# Side-chain swaps in a minibinder against a helix-turn-helix protein

The target was a helix-turn-helix DNA binding domain protein. Its binding site comprised helical segments, their neighbouring loops and the N-terminus.

Target sequence: MAEPRTLADVVERVVTLAHHDPDAAPVVSAAHGHKAPHILDGQPNTMIAGVLELGPALERGLSWNVAPASTLLRSLNHRWATPADVARAEWLDRVVEAEQSGATRLDAIRAAGEVPR

Starting minibinder, 77 residues: MKYVKEAIKKYEATSALQLAYALVEIKDSGELTKEERKELKKEVIEYFLENYGGLDPESYEANKEILYEAAEYLVKN

Computed backbone of the complex, before any changes:
């Protein structure tokens, strides 16, 4: 599992992934409260799971497999340095929320609003 | 804290999420006995209390939740 160097890098990688495969959508699961889990069948299902390179261990019934991006980011980097990082985490949370409801990648980043710098 | 320090070193766990992943792998690989995993759970909780007290409340709770859940997984049958 690799840790991205900055939240700005995470945002950039999510935007890149969404434009590369814009019509891809995660699988929504009744077993996960009708949300798309981050890892499904040992593979990344959400964009953030791929960008953060989350491992398959989340499928061991661990609650963070449906956690917001900010929860995952806080557990990988327990301090955020600037107000800009707060905006980035909030934007990523909106992306994950949209994906977890079944949105395509492009629709998810559009629903999240203006990409934070 | 023999077991938690070895886990951190072996798995290069520099964050709570990485440590949680290491704990799941330790359980699943069978590299430790049940009694050793009970001691590791105790050590993980002590490690959290010693190192995470300075965080803002949201970060404290997120890191606690992840590590305590992984610690419980260690001793799950």
């Amino acid at each position: 599992m690799a840790e991205p160097r900055t939240l700005a890098d995470v945002v950039e990688r999510v935007v890149t992934l969404a434009h590369h495969d814009p019509d891809a959508a995660p699988v929504v699961s009744a077993a996960h409260g009708h949300k798309a889990p981050h890892i499904l069948d040992g593979q990344p299902n959400t964009m953030i799971a791929g960008v953060l390179e989350l491992g398959p261990a989340l499928e061991r019934g661990l609650s963070w497999n449906v956690a917001p991006a900010s929860t995952l980011l806080r557990s990988l980097n327990h301090r955020w340095a600037t107000p800009a990082d707060v905006a980035r985490a909030e934007w990523l949370d909106r992306v994950v929320e949209a994906e977890q409801s079944g949105a395509t990648r492009l629709d998810a980043i559009r629903a999240a609003g203006e990409v934070p710098r | 804290m023999k077991y938690v320090k070895e886990a951190i070193k072996k798995y290069e766990a520099t964050s709570a999420l990485q440590l949680a992943y290491a704990l799941v792998e330790i359980k699943d690989s069978g590299e430790l006995t049940k009694e050793e995993r009970k001691e590791l759970k105790k050590e993980v909780i002590e490690y959290f209390l010693e190192n995470y007290g300075g965080l803002d409340p949201e970060s404290y709770e997120a890191n606690k939740e992840i590590l305590y859940e992984a610690a419980e997984y260690l001793v799950k049958n």

The binder approached mainly through helices 2 and 4, meeting nonpolar target residues such as A57, W64 and L76, the serines S63 and S75, and the arginines R60 and R74. All structures and outcomes were computed, and none was tested experimentally. Each variant was made from and compared with the best design so far, termed the reference. Swaps always denote binder residues.

## E69→R

In helix 4, binder E69 lay against target L62 and hydrogen-bonded to the backbone and side chain of target S63. With arginine in its place, the modelled interface deteriorated. The new side chain only grazed both residues, suggesting that the lost hydrogen bonds mattered.

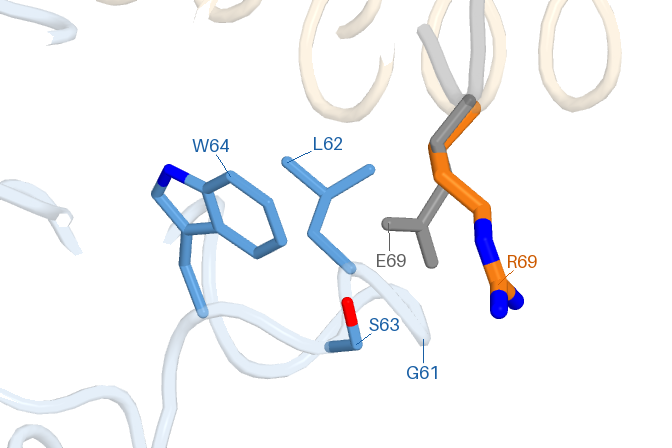
E69→R beside target G61, L62, S63 and W64, with the old side chain gray, the new one orange and target residues blue. Each close-up shows one of several predicted models, with close polar atoms joined by dashes; the text goes by what most predictions agree on, which may be fewer bonds.

## A20→Y/D28→N/S59→D

Binder A20 touched target W64, while D28 formed a salt bridge with target R60 and S59 a hydrogen bond with target R74. This variant ranked worse. It could not be placed reliably on the target; crowding by tyrosine and loss of the salt bridge were both plausible causes.

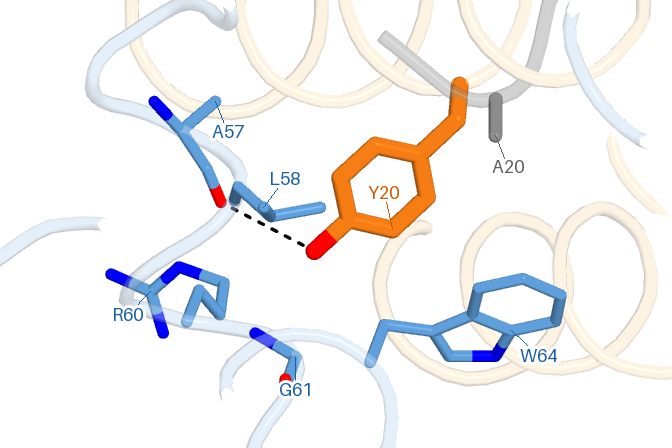
A20→Y with target A57, L58, R60, G61 and W64.

## S15→T/A20→V/A70→L

Binder S15 rested against target L76, and the two alanines met target W64, A70 only faintly. The predicted effect was strongly negative, and no dependable binding geometry emerged. All three swaps added bulk, which may have obstructed a close fit, although none was isolated.

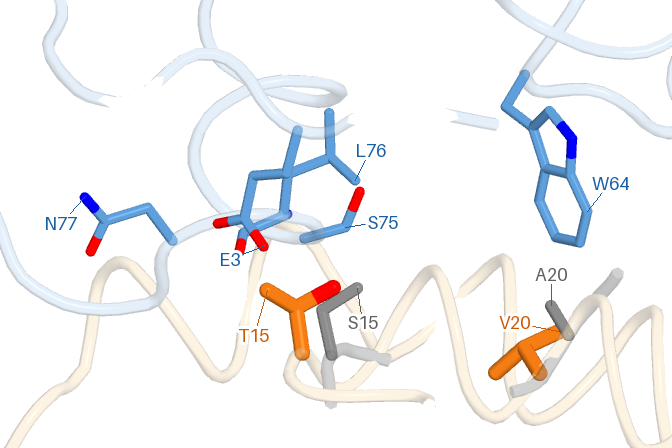
S15→T/A20→V laid onto the reference pose, with target E3, W64, S75, L76 and N77.

## Q18→E/L55→Y/A62→P

Before these swaps, binder Q18 contacted target M1, L55 brushed target R79, and A62 lay against target T71 and R74. The variant was far inferior by the score, and its placement was uncertain. Proline, lacking a backbone amide hydrogen, may have disrupted helix 4, but the other swaps could also have contributed.

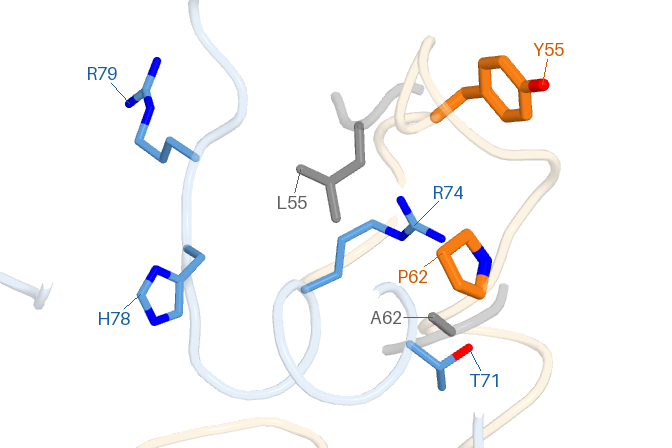
L55→Y/A62→P with target T71, R74, H78 and R79.

## A20→Q

Here binder A20, the helix 2 neighbour of target W64, was changed alone. The modelled interface deteriorated sharply, leaving no trustworthy pose. Glutamine probably brought too long and polar a side chain into a nonpolar space suited to a methyl group.

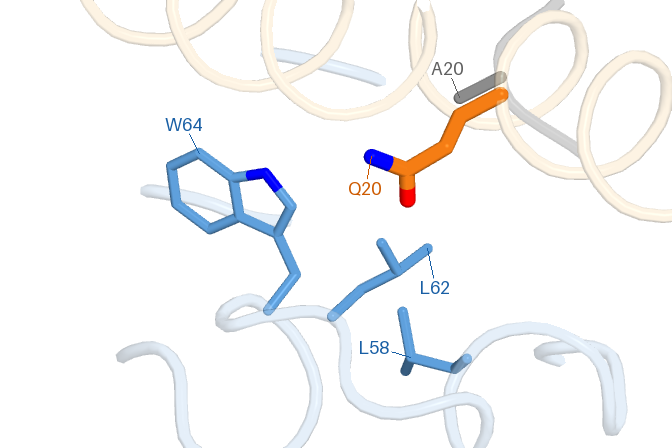
A20→Q with target L58, L62 and W64.

## L55→M

The binder's loop residue L55 made only glancing contact with target R79. Methionine left the ranking essentially unchanged, and the starting design remained the reference. The new side chain brushed target N77 instead, consistent with a peripheral position that contributed little.

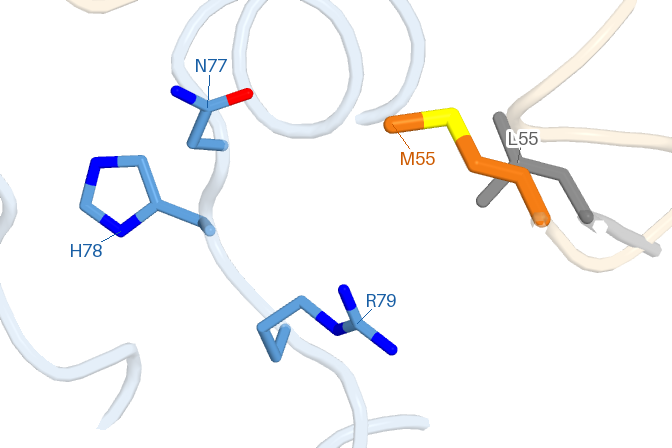
L55→M with target N77, H78 and R79.

## K5→D

Binder K5, in helix 1, had no persistent contact with the target. Reversing its charge had a positive predicted effect, and this variant became the reference. Aspartate made no lasting contact either, although binder Y21 now reached target W64. The local contacts did not explain the gain; one possibility is that a negative charge stabilised the N-terminal end of the helix.

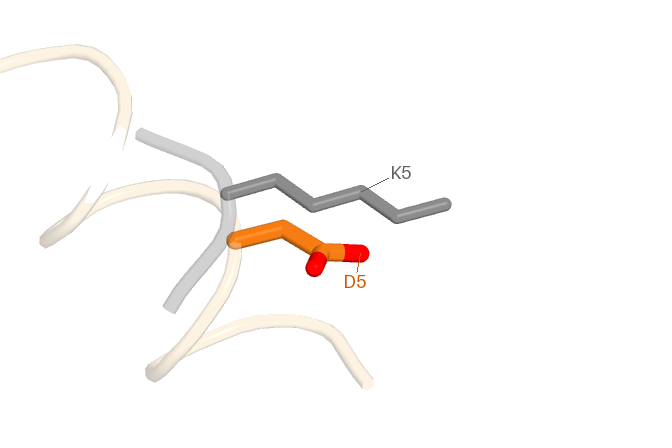
K5→D, with no target residue near enough to be drawn.

## E69→Q

In the new reference, binder E69 touched target L62, S63 and W64 and hydrogen-bonded to the latter two. Glutamine ranked about equally and was not adopted. It preserved the bonds to target S63, suggesting that hydrogen bonding mattered more than charge here. Elsewhere, binder A20 and Y21 lost contact with target W64, while binder L55 settled against target R79.

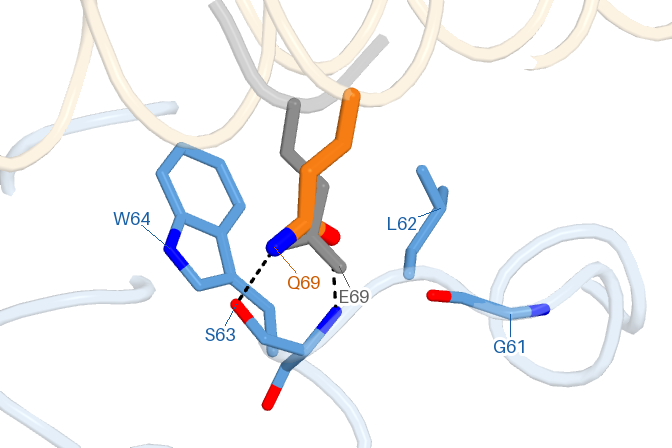
E69→Q with target G61, L62, S63 and W64.

## A70→G

Binder A70, in helix 4, sat against target W64 in the reference. The glycine variant ranked far worse and had no reliable pose. Removing the methyl group probably cost nonpolar contact, and the flexibility of glycine may also have weakened the helix.

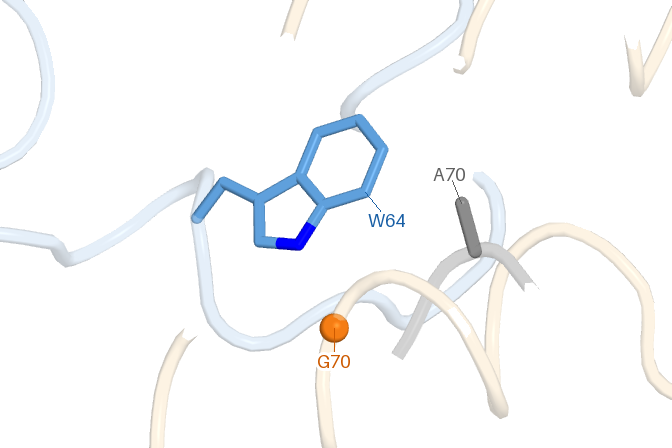
A70→G laid onto the reference pose, with target W64.

## Y21→M

From helix 2, binder Y21 spanned target M1, G55, A57, L58 and W64 and hydrogen-bonded to the G55 backbone. The predicted effect of methionine was neutral, so the reference stood. Only the contacts with target A57 and L58 survived, and binder L17 lost touch with target M1. The aromatic ring and its hydroxyl therefore appeared dispensable.

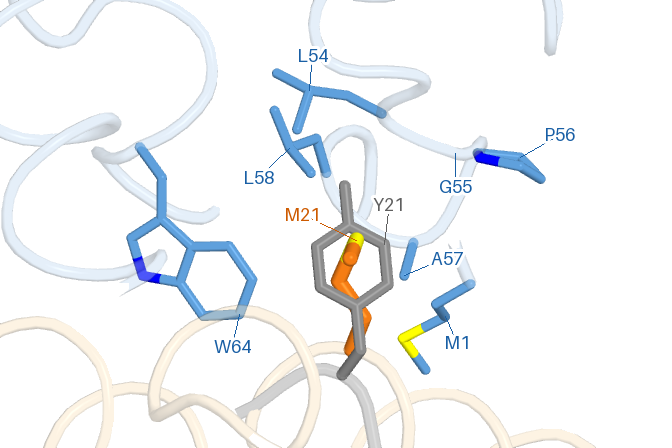
Y21→M with target M1, L54, G55, P56, A57, L58 and W64.

## Y3→L

Binder Y3 lay in helix 1 without a stable target contact. By the score, leucine was equivalent, and it was not carried forward. It did not engage the target either, which probably accounted for the indifference.

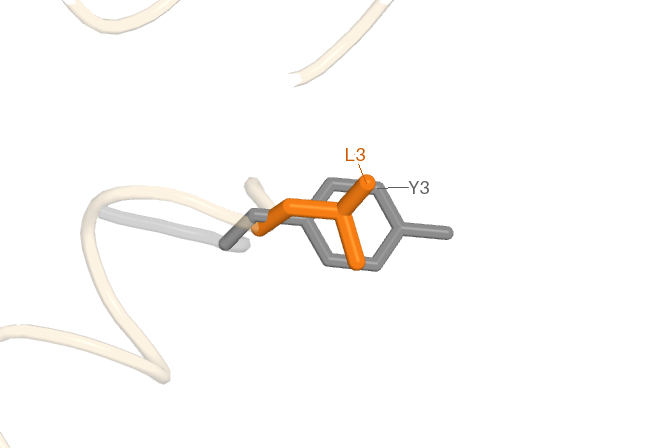
Y3→L, with no target residue within drawing distance.

## D28→W

In helix 2, binder D28 lay against target R60 and formed a salt bridge with it. Tryptophan caused a large deterioration of the modelled interface. No pose could be assigned with confidence, but a bulky neutral ring seemed a poor substitute for a compact counter-charge to arginine.

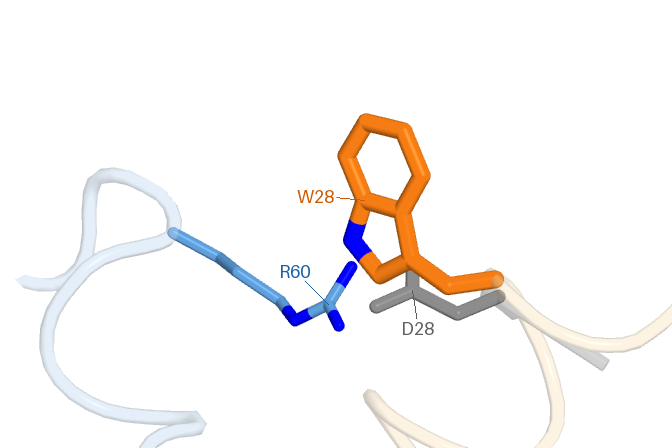
D28→W with target R60.

## Y21→W/E69→W/Y73→W

Binder Y21 covered the patch around target A57, E69 bonded to target S63 and W64, and Y73 leaned on target R60 and L62. With three tryptophans, the design ranked far worse and its position on the target was unresolved. Excess bulk and lost bonds to target S63 were possible causes that this variant could not separate.

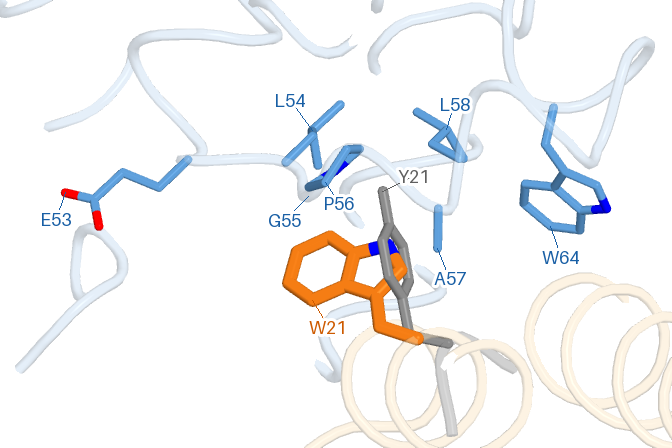
Y21→W with target E53, L54, G55, P56, A57, L58 and W64.

## E69→I

This swap replaced binder E69, the hydrogen-bonding partner of target S63 and W64, with a branched hydrocarbon side chain. The result was inferior by the score. Isoleucine touched only target W64, while binder L17 lost that contact and binder S59 lost its bond to target R74. As with arginine, the missing bonds to target S63 offered the likeliest explanation.

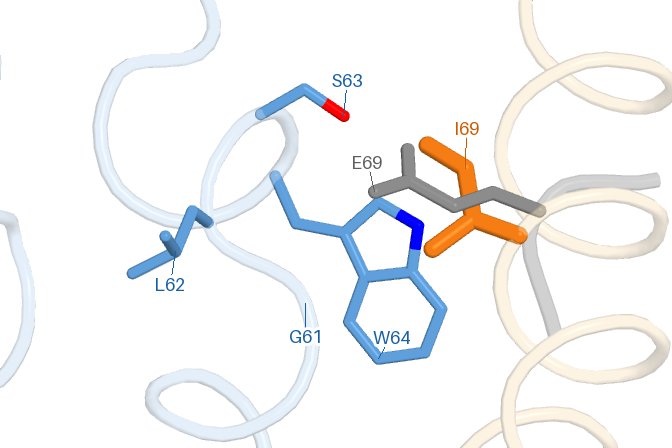
E69→I with target G61, L62, S63 and W64.

## S15→Y/S59→Y/I66→M

Binder S15 adjoined target L76, S59 bonded to target R74, and I66 nestled against target W64 and S75. The combined predicted effect was severely negative, with no credible bound arrangement. Tyrosines may not have fitted where serines had been, though the role of methionine remained unknown.

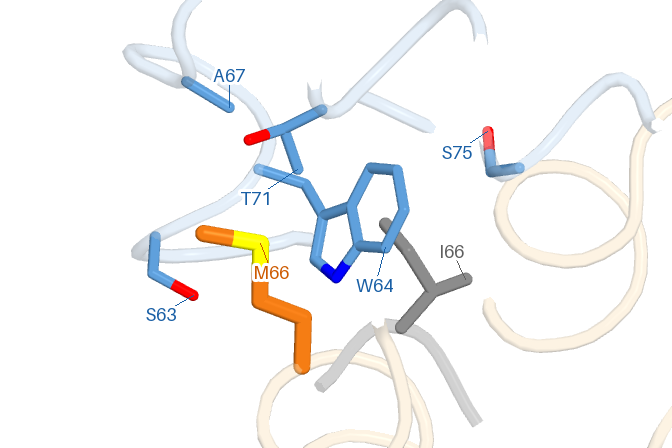
I66→M with target S63, W64, A67, T71 and S75.

## D28→T/A62→H/E65→L

In the reference, binder D28 paired with target R60, A62 met target T71 and R74, and E65 skimmed target S63, W64 and T71. The variant ranked far worse. Threonine still touched target R60 but formed no salt bridge, histidine kept the partners of alanine, and leucine only grazed target S63. Binder A16 gained packing against target S75. Loss of the charge pair would fit the other swaps at position 28, but was not isolated here.

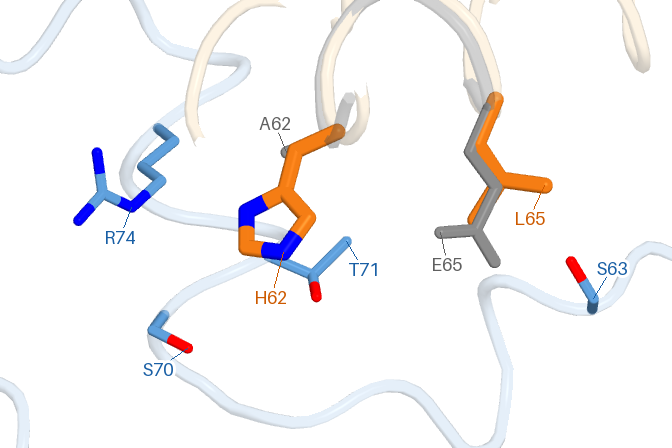
A62→H/E65→L with target S63, S70, T71 and R74.

## A16→Y

At the start of helix 2, binder A16 shared a main-chain hydrogen bond with target S75. Tyrosine proved far inferior by the score, and the complex could not be modelled reliably. Such a bond requires the two backbones to approach closely, which a large ring may have prevented.

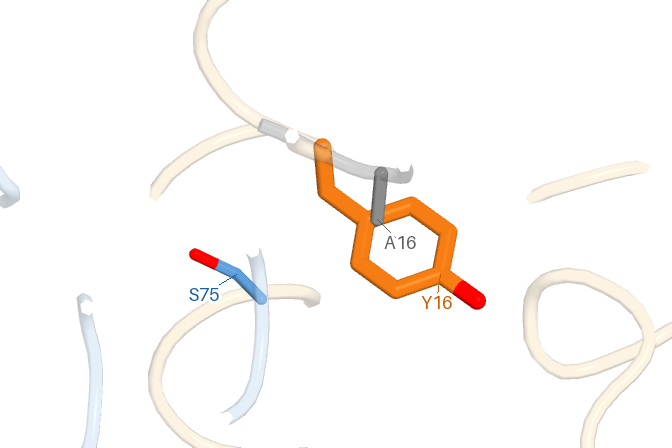
A16→Y laid onto the reference pose, with target S75.

## Y21→M/I66→V/E69→Q

Binder Y21 covered the patch around target A57, I66 contacted target W64 and S75, and E69 bonded to target S63 and W64. The modelled interface improved, and this variant became the reference. Methionine touched target A57, valine touched target W64, and glutamine kept the bonds to target S63.

Elsewhere, binder V24 gained target L62 and binder E65 gained target W64, whereas binder L17, A20 and S59 lost their respective contacts with target M1, W64 and R74. The methionine and glutamine swaps had each been neutral alone, so the gain may have come from valine or from joint repacking; valine was never tested separately.

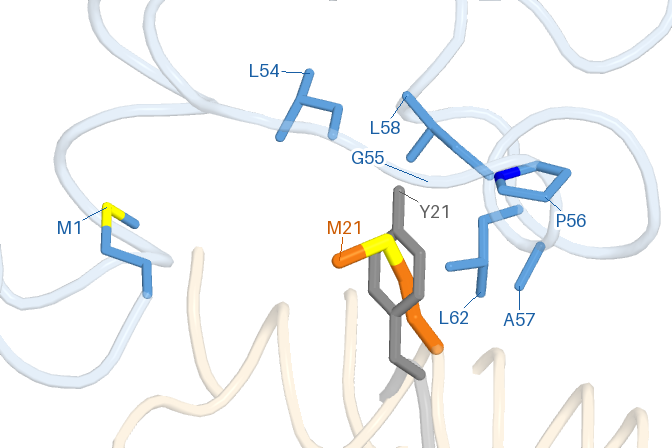
Y21→M with target M1, L54, G55, P56, A57, L58 and L62.

## K5→D/Y21→M/I66→V/E69→Q in the complex

The best design overall carried these four swaps. It ranked far better than the starting design, and its interface was predicted with confidence.

Final sequence: MKYVDEAIKKYEATSALQLAMALVEIKDSGELTKEERKELKKEVIEYFLENYGGLDPESYEANKEVLYQAAEYLVKN

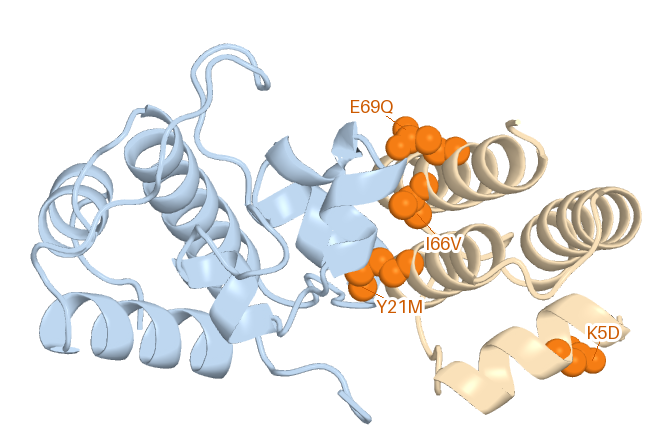
The whole final complex, with the target pale blue, the binder pale orange and side chains that differ from the start as orange spheres.

## What the target wanted from a binder

The predictions favoured a close backbone approach to target S75, which hydrogen-bonded with binder A16 and L17, while binder T14 and S15 engaged target N77. Around target W64 and L62, they favoured small to medium nonpolar side chains: L17, A20, V24 and V66 of the binder, with alanine retained at position 70. Methionine at binder position 21 sufficed to cover target A57.

Among polar contacts, the predictions favoured glutamate or glutamine at binder position 69 to hydrogen-bond with target S63, and aspartate at 28 to pair with target R60. In the final model that arginine also met binder E25 and Y73, and target R74 was held by binder E58 and N63. Away from the interface, aspartate was preferred to lysine at binder position 5.

The clearest changes to avoid, each predicted to be harmful on its own, were a large ring at binder position 16 or 28, a longer polar side chain at 20, glycine at 70, and side chains at 69 that gave up the hydrogen bonds to target S63.